The target is a FeoC-like transcriptional regulator from Kushneria: MQSLDSLELAILTRLLNTGRHQRVYVKAIEFGVPDVEFTRAIRYLYKRGLIDAIWQEKATCRPLCRLFRRPCFDCCCGRITEHGLNVVMAG

The starting design is a 68-residue minibinder: SIRRKNLRRLRRAGMSEADAEREVSEAMRKMAEGKPAEFVLRLRELKGDRRPIRALKAMTEELIDELQ

Computed backbone of the complex, before any changes:
């Protein structure tokens, strides 16, 4: 079991206020975080099944300490899932 | 109606009529304002009997599904 960090919770609550039935456009700048942190949070939420989201990755974002890089993005179009809602409500 | 259904749900979980009416009205108001997250975040902080809390969470999920 893993708790949500503050950025992850902020993303989920932002998506929740747009309703569950359509994806909405959200940007990293709305949360005051670098693209790398936004990307990490969105990917984590997606892997856990807490959001359903689409994004376009940029070729320029890479971790300095690795040969493998995960491209970043500064925005996505997403919505909270039923599982995501239940995780937020559970605390 | 969805209001009546949820009043019943909360009452069956042990809430008083006054508390149930207040909670349904607050939840529906937040949905109408486009701010369901504010109601959801309050639910995370509730302490006490698990039956009413569980019923409030079930109501909230239904209202978000139906009204958003």
């Amino acid at each position: 079991m893993q708790s949500l960090d503050s950025l992850e919770l902020a993303i989920l609550t932002r998506l929740l206020n747009t309703g569950r039935h359509q994806r909405v456009y959200v940007k990293a700048i709305e949360f005051g975080v670098p693209d790398v942190e936004f990307t990490r949070a969105i990917r984590y939420l997606y892997k856990r099944g807490l959001i359903d989201a689409i994004w376009q990755e940029k070729a320029t974002c890479r971790p300095l300490c690795r040969l493998f890089r995960r491209p970043c993005f500064d925005c996505c179009c997403g919505r909270i899932t039923e599982h995501g809602l239940n995780v937020v409500m559970a605390g | 109606s969805i209001r009546r259904k949820n009043l019943r749900r909360l009452r069956r979980a042990g809430m008083s009529e006054a508390d149930a009416e207040r909670e349904v009205s607050e939840a529906m108001r937040k949905m109408a304002e486009g701010k369901p997250a504010e109601f959801v975040l309050r639910l995370r902080e509730l302490k006490g009997d698990r039956r009413p809390i569980r019923a409030l969470k079930a109501m909230t999920e239904e209202l978000i599904d139906e009204l958003q």

Binder helices 3 and 4 lie against a largely helical site on the target, where nonpolar Leu9, Leu16, Leu85, Val88 and Met89 sit alongside polar Thr13 and Asn17 and charged Arg20 and Glu82. All structures and outcomes here come from computation, and none is measured in an experiment. Each variant makes its substitutions in the running best binder, initially the starting design, and is compared with it.

## Variant 1

Binder Arg44, in helix 3, touches target Leu9, Val88, Met89 and Gly91 and hydrogen-bonds to Val88's backbone. Binder Asp65, in helix 4, forms a salt bridge with target Arg20. What follows from changing arginine 44 to lysine and aspartate 65 to tyrosine?

Result: Predicted affinity falls sharply, and the binder cannot be placed reliably. Lysine's shorter reach or the loss of the salt bridge could be responsible.

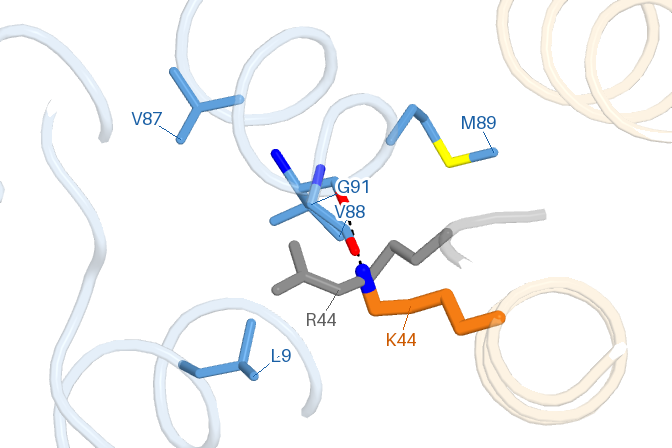
Arginine 44 (old side chain, gray) to lysine (new, orange), with target Leu9, Val88, Met89 and Gly91 in blue. Throughout, dashed lines are the polar contacts of just the one model drawn; the text counts only contacts that most of the models share.

## Variant 2

What if the only substitution is arginine 44 to isoleucine, at the residue bonded to target Val88?

Result: The predicted loss is large, leaving the complex uncertain. Isoleucine's side chain cannot hydrogen-bond and is probably too short for arginine's contacts.

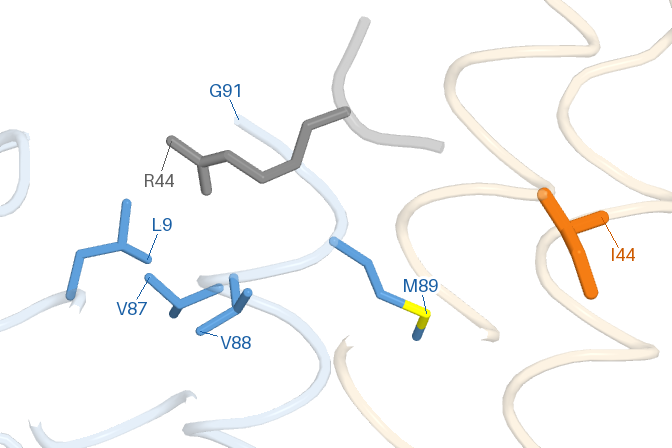
Arginine 44 to isoleucine, overlaid on the earlier pose beside target Leu9 and Val88.

## Variant 3

Binder Glu61, in helix 4, rests against target Leu85 and the similarly charged Glu82. How does glutamate 61 to phenylalanine fare?

Result: Predicted affinity rises, and Phe61 is carried forward. The ring keeps both neighbours and adds target Met89, although binder Val40 loses target Val88. Replacing charge repulsion with nonpolar packing likely helps.

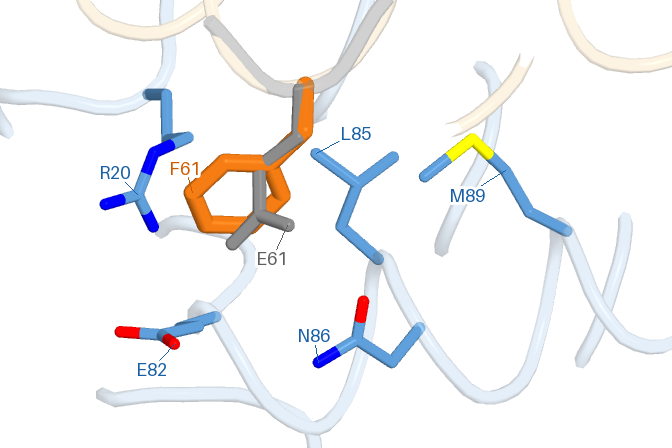
Glutamate 61 to phenylalanine, with target Glu82, Leu85 and Met89.

## Variant 4

In helix 3, binder Leu41 meets target Leu9 and Thr13. What does leucine 41 to tyrosine do?

Result: The modelled interaction gets weaker. Tyrosine hydrogen-bonds to target Thr13 and reaches Val88, but both it and binder Arg44 lose target Leu9. That packing seems worth more than the new bond.

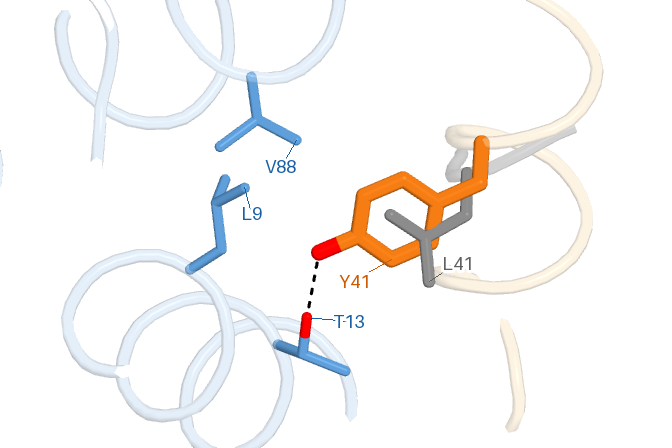
Leucine 41 to tyrosine, with target Leu9, Thr13 and Val88.

## Variant 5

Binder loop residue Lys35 grazes target Asn17, while binder Phe61 contacts target Glu82, Leu85 and Met89. What about lysine 35 to tyrosine with phenylalanine 61 to tyrosine?

Result: Predicted affinity is far lower, with no dependable binding geometry. A hydroxyl may suit position 61's nonpolar neighbours poorly, but neither substitution is tested alone.

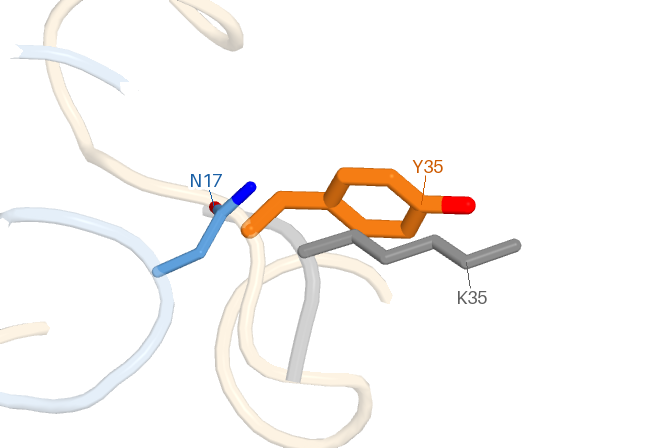
Lysine 35 to tyrosine, overlaid on the earlier pose near target Asn17.

## Variant 6

Binder Pro36, early in helix 3, lies against target Leu16 and Asn17, and the binder's terminal Gln68 meets target Gly19. How do proline 36 to aspartate and glutamine 68 to leucine fare together?

Result: The pair is predicted to be strongly deleterious, and the binder's placement is unclear. Putting a charge beside target Leu16 is one possible cause.

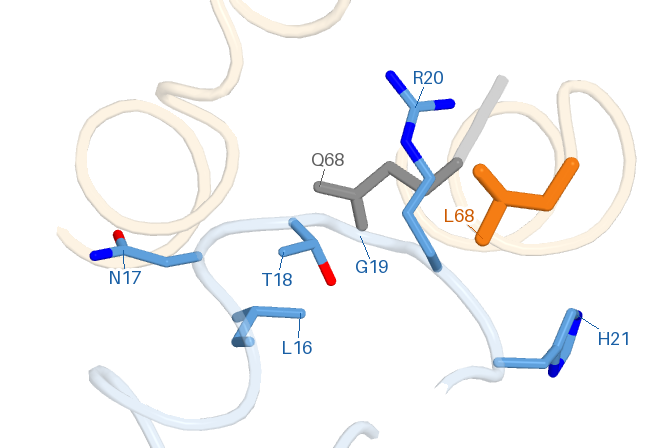
Glutamine 68 to leucine, with target Gly19, Arg20 and His21.

## Variant 7

Gly34, in a binder loop, only brushes target Asn17. What is the effect of glycine 34 to histidine?

Result: It is predicted to be neutral and is not kept. Histidine also just skims Asn17, suggesting a peripheral position, although binder Ala37 loses target Leu16.

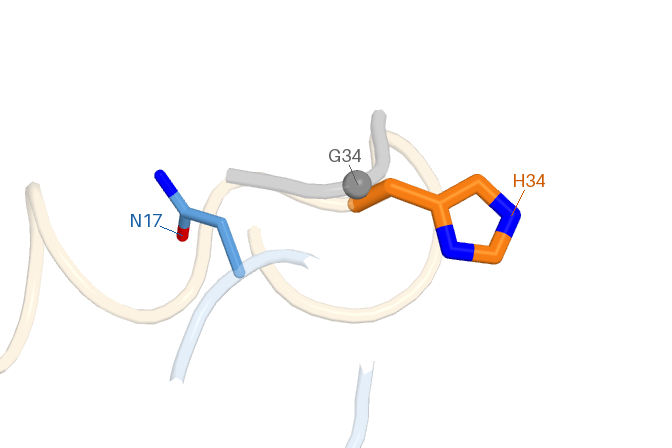
Glycine 34 to histidine, near target Asn17.

## Variant 8

Binder Glu38, in helix 3, has marginal contact with target Asn17. What comes of glutamate 38 to tryptophan?

Result: Predicted affinity falls steeply, and no trustworthy complex emerges. The contacts do not explain this.

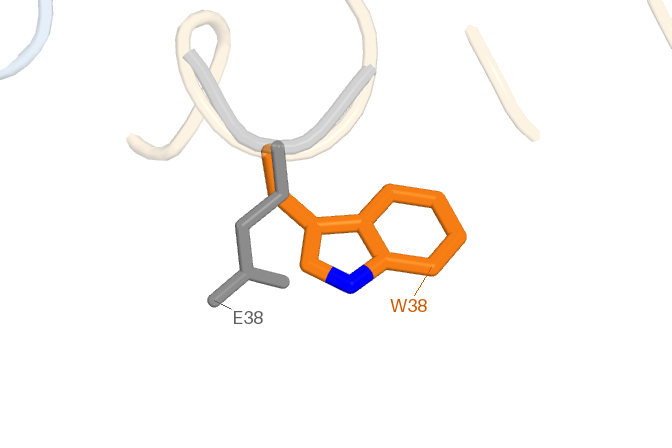
Glutamate 38 to tryptophan, with no target residue near enough to draw.

## Variant 9

Binder Val40, in helix 3, sits against target Leu16 and Met89. How does valine 40 to isoleucine compare?

Result: The modelled interaction gets much weaker, with the arrangement in doubt. Isoleucine adds just one carbon, so space here is probably tight.

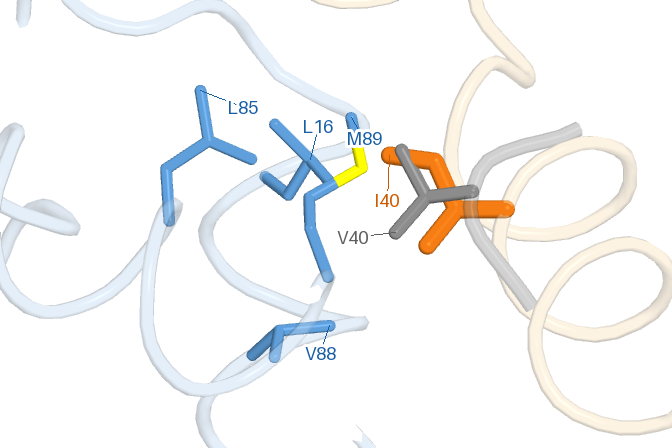
Valine 40 to isoleucine, among target Leu16, Leu85, Val88 and Met89.

## Variant 10

Binder Arg44 still bonds to the backbone of target Val88 and touches Gly91. What does arginine 44 to glutamate do?

Result: There is a large predicted loss and no reliable fit. Glutamate cannot donate that hydrogen bond and may be repelled by the carboxylate at Gly91, where the modelled target chain ends.

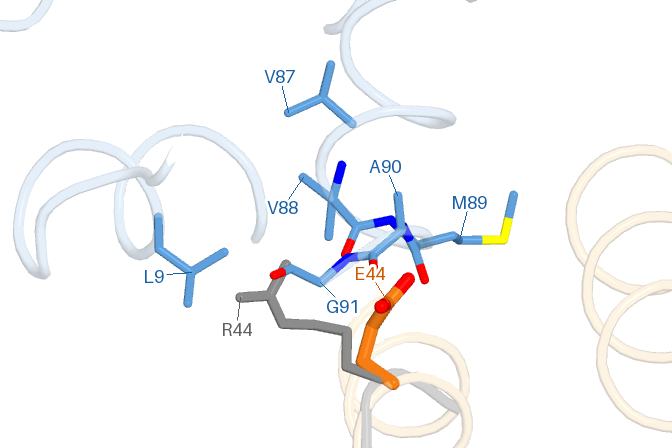
Arginine 44 to glutamate, overlaid on the earlier pose beside target Val88 and Gly91.

## Variant 11

In helix 4, binder Lys57 touches target Met89 and bonds to its backbone, while binder Ile64 contacts target Leu16, Arg20 and Leu85. What follows from lysine 57 to arginine with isoleucine 64 to valine?

Result: Predicted affinity is higher, and both substitutions join the running best. Each keeps its contacts, and Arg57 adds target Ala90. Binder Val40 regains target Val88, while binder Arg44 loses target Met89. Longer reach at 57 or less bulk at 64 may improve the fit.

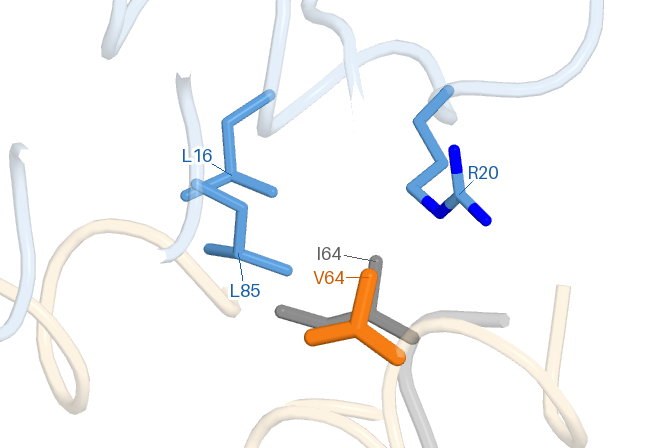
Isoleucine 64 to valine, with target Leu16, Arg20 and Leu85.

## Variant 12

Binder Ala37, in helix 3, touches target Thr13 and Leu16 and makes a backbone hydrogen bond with Asn17. Binder Asp65 pairs with target Arg20. What about alanine 37 to tryptophan with aspartate 65 to tryptophan?

Result: Predicted affinity is much lower. Binder Trp65 gains target Ile80, Thr81, Glu82 and Leu85, but the salt bridge and the Asn17 bond disappear. Binder Pro36 loses its packing, and binder Leu41 loses target Leu9. The bulky rings probably shift the binder.

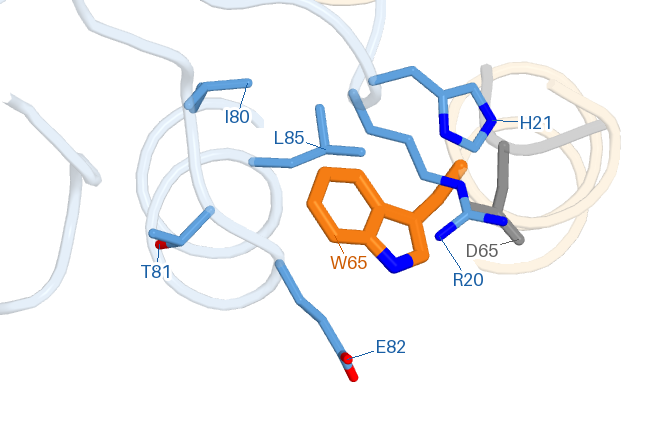
Aspartate 65 to tryptophan, with target Arg20, Ile80, Glu82 and Leu85.

## Variant 13

Binder Arg44 and loop residue Lys47 bond to the target backbone at Val88 and Gly91, respectively. How do arginine 44 to methionine and lysine 47 to arginine fare?

Result: They bring a large predicted loss and an ill-defined complex. Methionine's inability to donate the hydrogen bond is a plausible cause, though Arg47 may contribute.

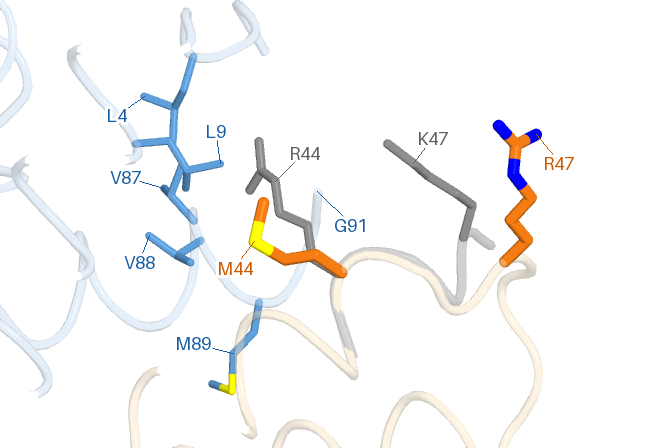
Arginine 44 to methionine and lysine 47 to arginine, overlaid on the earlier pose near target Val88 and Gly91.

## Variant 14

Binder Arg44 now touches target Leu9 and Gly91 and bonds to Val88, without contacting Met89. What does arginine 44 to glutamate do in this setting?

Result: Predicted affinity again falls sharply, without a credible placement. An acid apparently remains mismatched with the target's backbone oxygens.

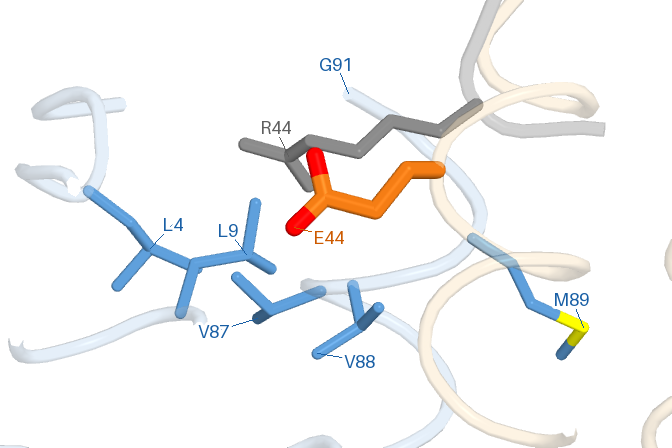
Arginine 44 to glutamate, overlaid on the earlier pose near target Leu9, Val88 and Gly91.

## Variant 15

With the same contacts at stake, how does arginine 44 to threonine compare?

Result: The modelled interaction is far weaker and its geometry uncertain. Threonine can donate a hydrogen bond but probably cannot reach target Val88.

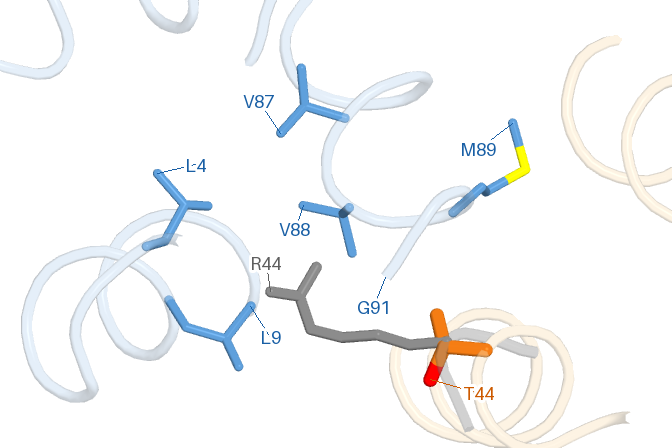
Arginine 44 to threonine, with target Leu9, Val88 and Gly91.

## Variant 16

Binder Lys47 hydrogen-bonds to the backbone of target Gly91. What is the effect of lysine 47 to alanine?

Result: It is predicted to be strongly deleterious, leaving no clear binding mode. Lysine's amine likely helps hold the end of the target chain.

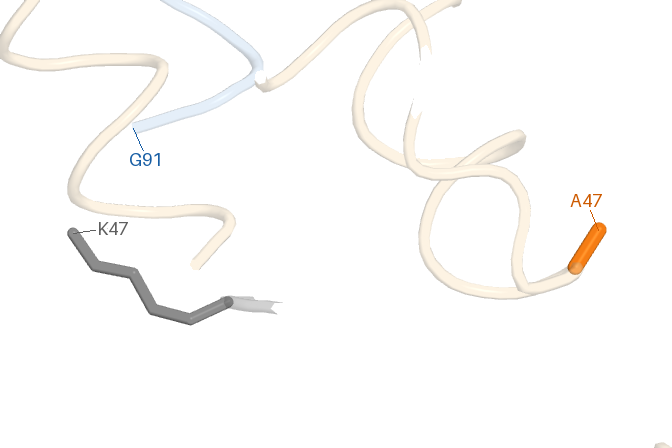
Lysine 47 to alanine, overlaid on the earlier pose beside target Gly91.

## Variant 17

Binder Arg57 bonds to target Met89 and touches Ala90, while binder Val64 meets target Leu16, Arg20 and Leu85. What comes of arginine 57 to leucine with valine 64 to methionine?

Result: Predicted affinity falls a long way, and the binder's position is unresolved. A lost hydrogen bond at 57, crowding at 64, or both could explain it.

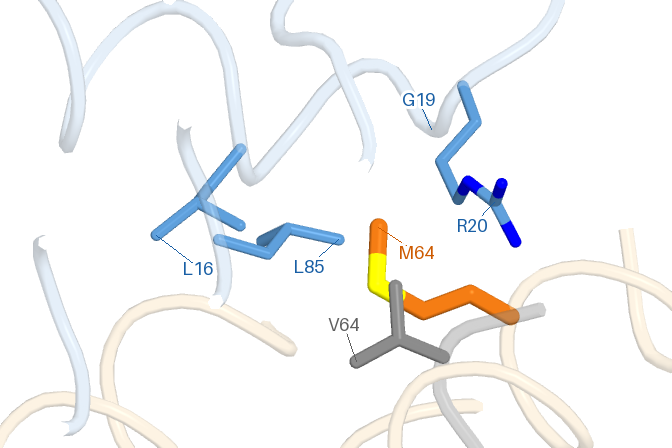
Valine 64 to methionine, with target Leu16, Arg20 and Leu85.

## Variant 18

Binder Val40 contacts target Leu16, Val88 and Met89, and binder Phe61 now rests on target Glu82 and Leu85. What follows from valine 40 to alanine with phenylalanine 61 to methionine?

Result: The predicted gain is large, and both are carried forward. Ala40 only grazes the target and Met61 keeps the ring's partners, while binder Leu43 and Arg44 gain target Met89. Less bulk may let helix 3 settle better, consistent with variant 9, but the two effects cannot be separated.

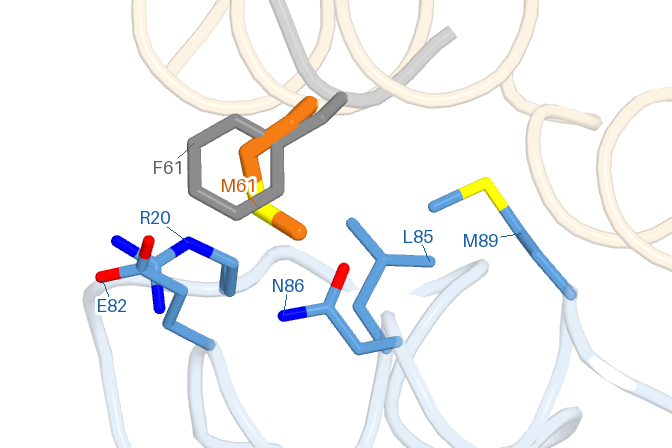
Phenylalanine 61 to methionine, with target Glu82, Leu85 and Met89.

## Variant 19

Binder Gly34 skims target Asn17, and binder Arg44 now bonds to the backbones of target Val87 and Val88. How do glycine 34 to arginine and arginine 44 to asparagine fare?

Result: Predicted affinity is far lower, with no convincing complex. Earlier single substitutions point to the loss of Arg44, though Arg34 is untested alone.

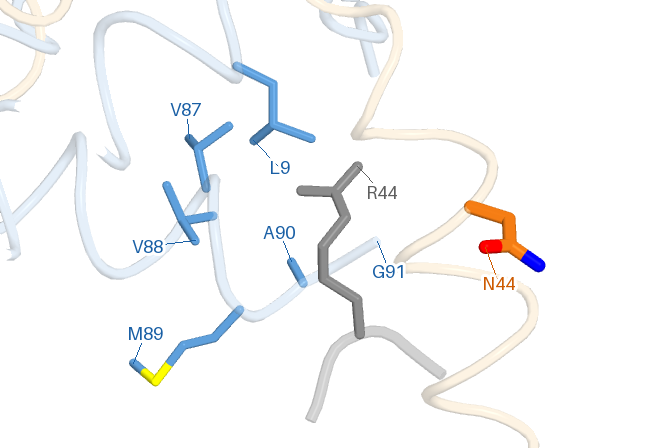
Arginine 44 to asparagine, overlaid on the earlier pose beside target Val87 and Val88.

## What the target wants

The overall best is variant 18, which carries Ala40, Arg57, Met61 and Val64 and has far higher predicted affinity than the start: SIRRKNLRRLRRAGMSEADAEREVSEAMRKMAEGKPAEFALRLRELKGDRRPIRALRAMTMELVDELQ

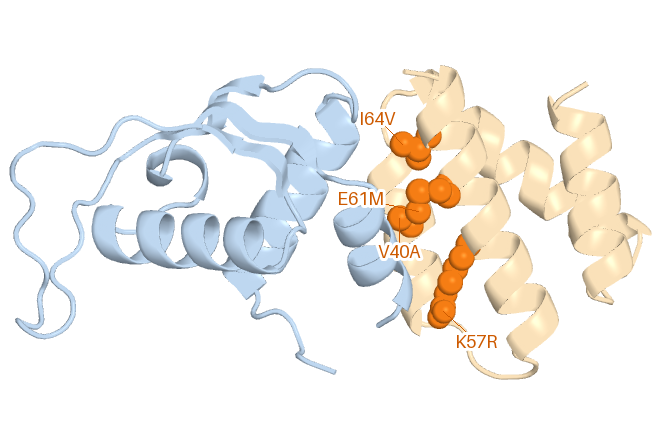
The final complex, with the target pale blue, the binder pale orange and side chains that differ from the start as orange spheres.

The predictions favor long, positive binder side chains around the end of the target chain: Arg44 bonding to the backbone of target Val87 and Val88, Lys47 near target Gly91, and Arg57 against target Met89 and Ala90. Every variant that replaces Arg44 shows a large predicted loss.

Across the target's nonpolar patch, they favor modestly sized nonpolar residues: binder Pro36, Ala37, Ala40, Leu41 and Leu43 in helix 3, and Met61 and Val64 in helix 4. Binder Thr60 adds packing against target Met89, and binder Asp65 pairs with target Arg20. Several of these preferences rest only on paired substitutions or modelled contacts.

The predictions disfavor an acid at binder position 44 or 61, extra bulk at 40, tyrosine at 41, and tryptophan at 38 or at 37 and 65 together.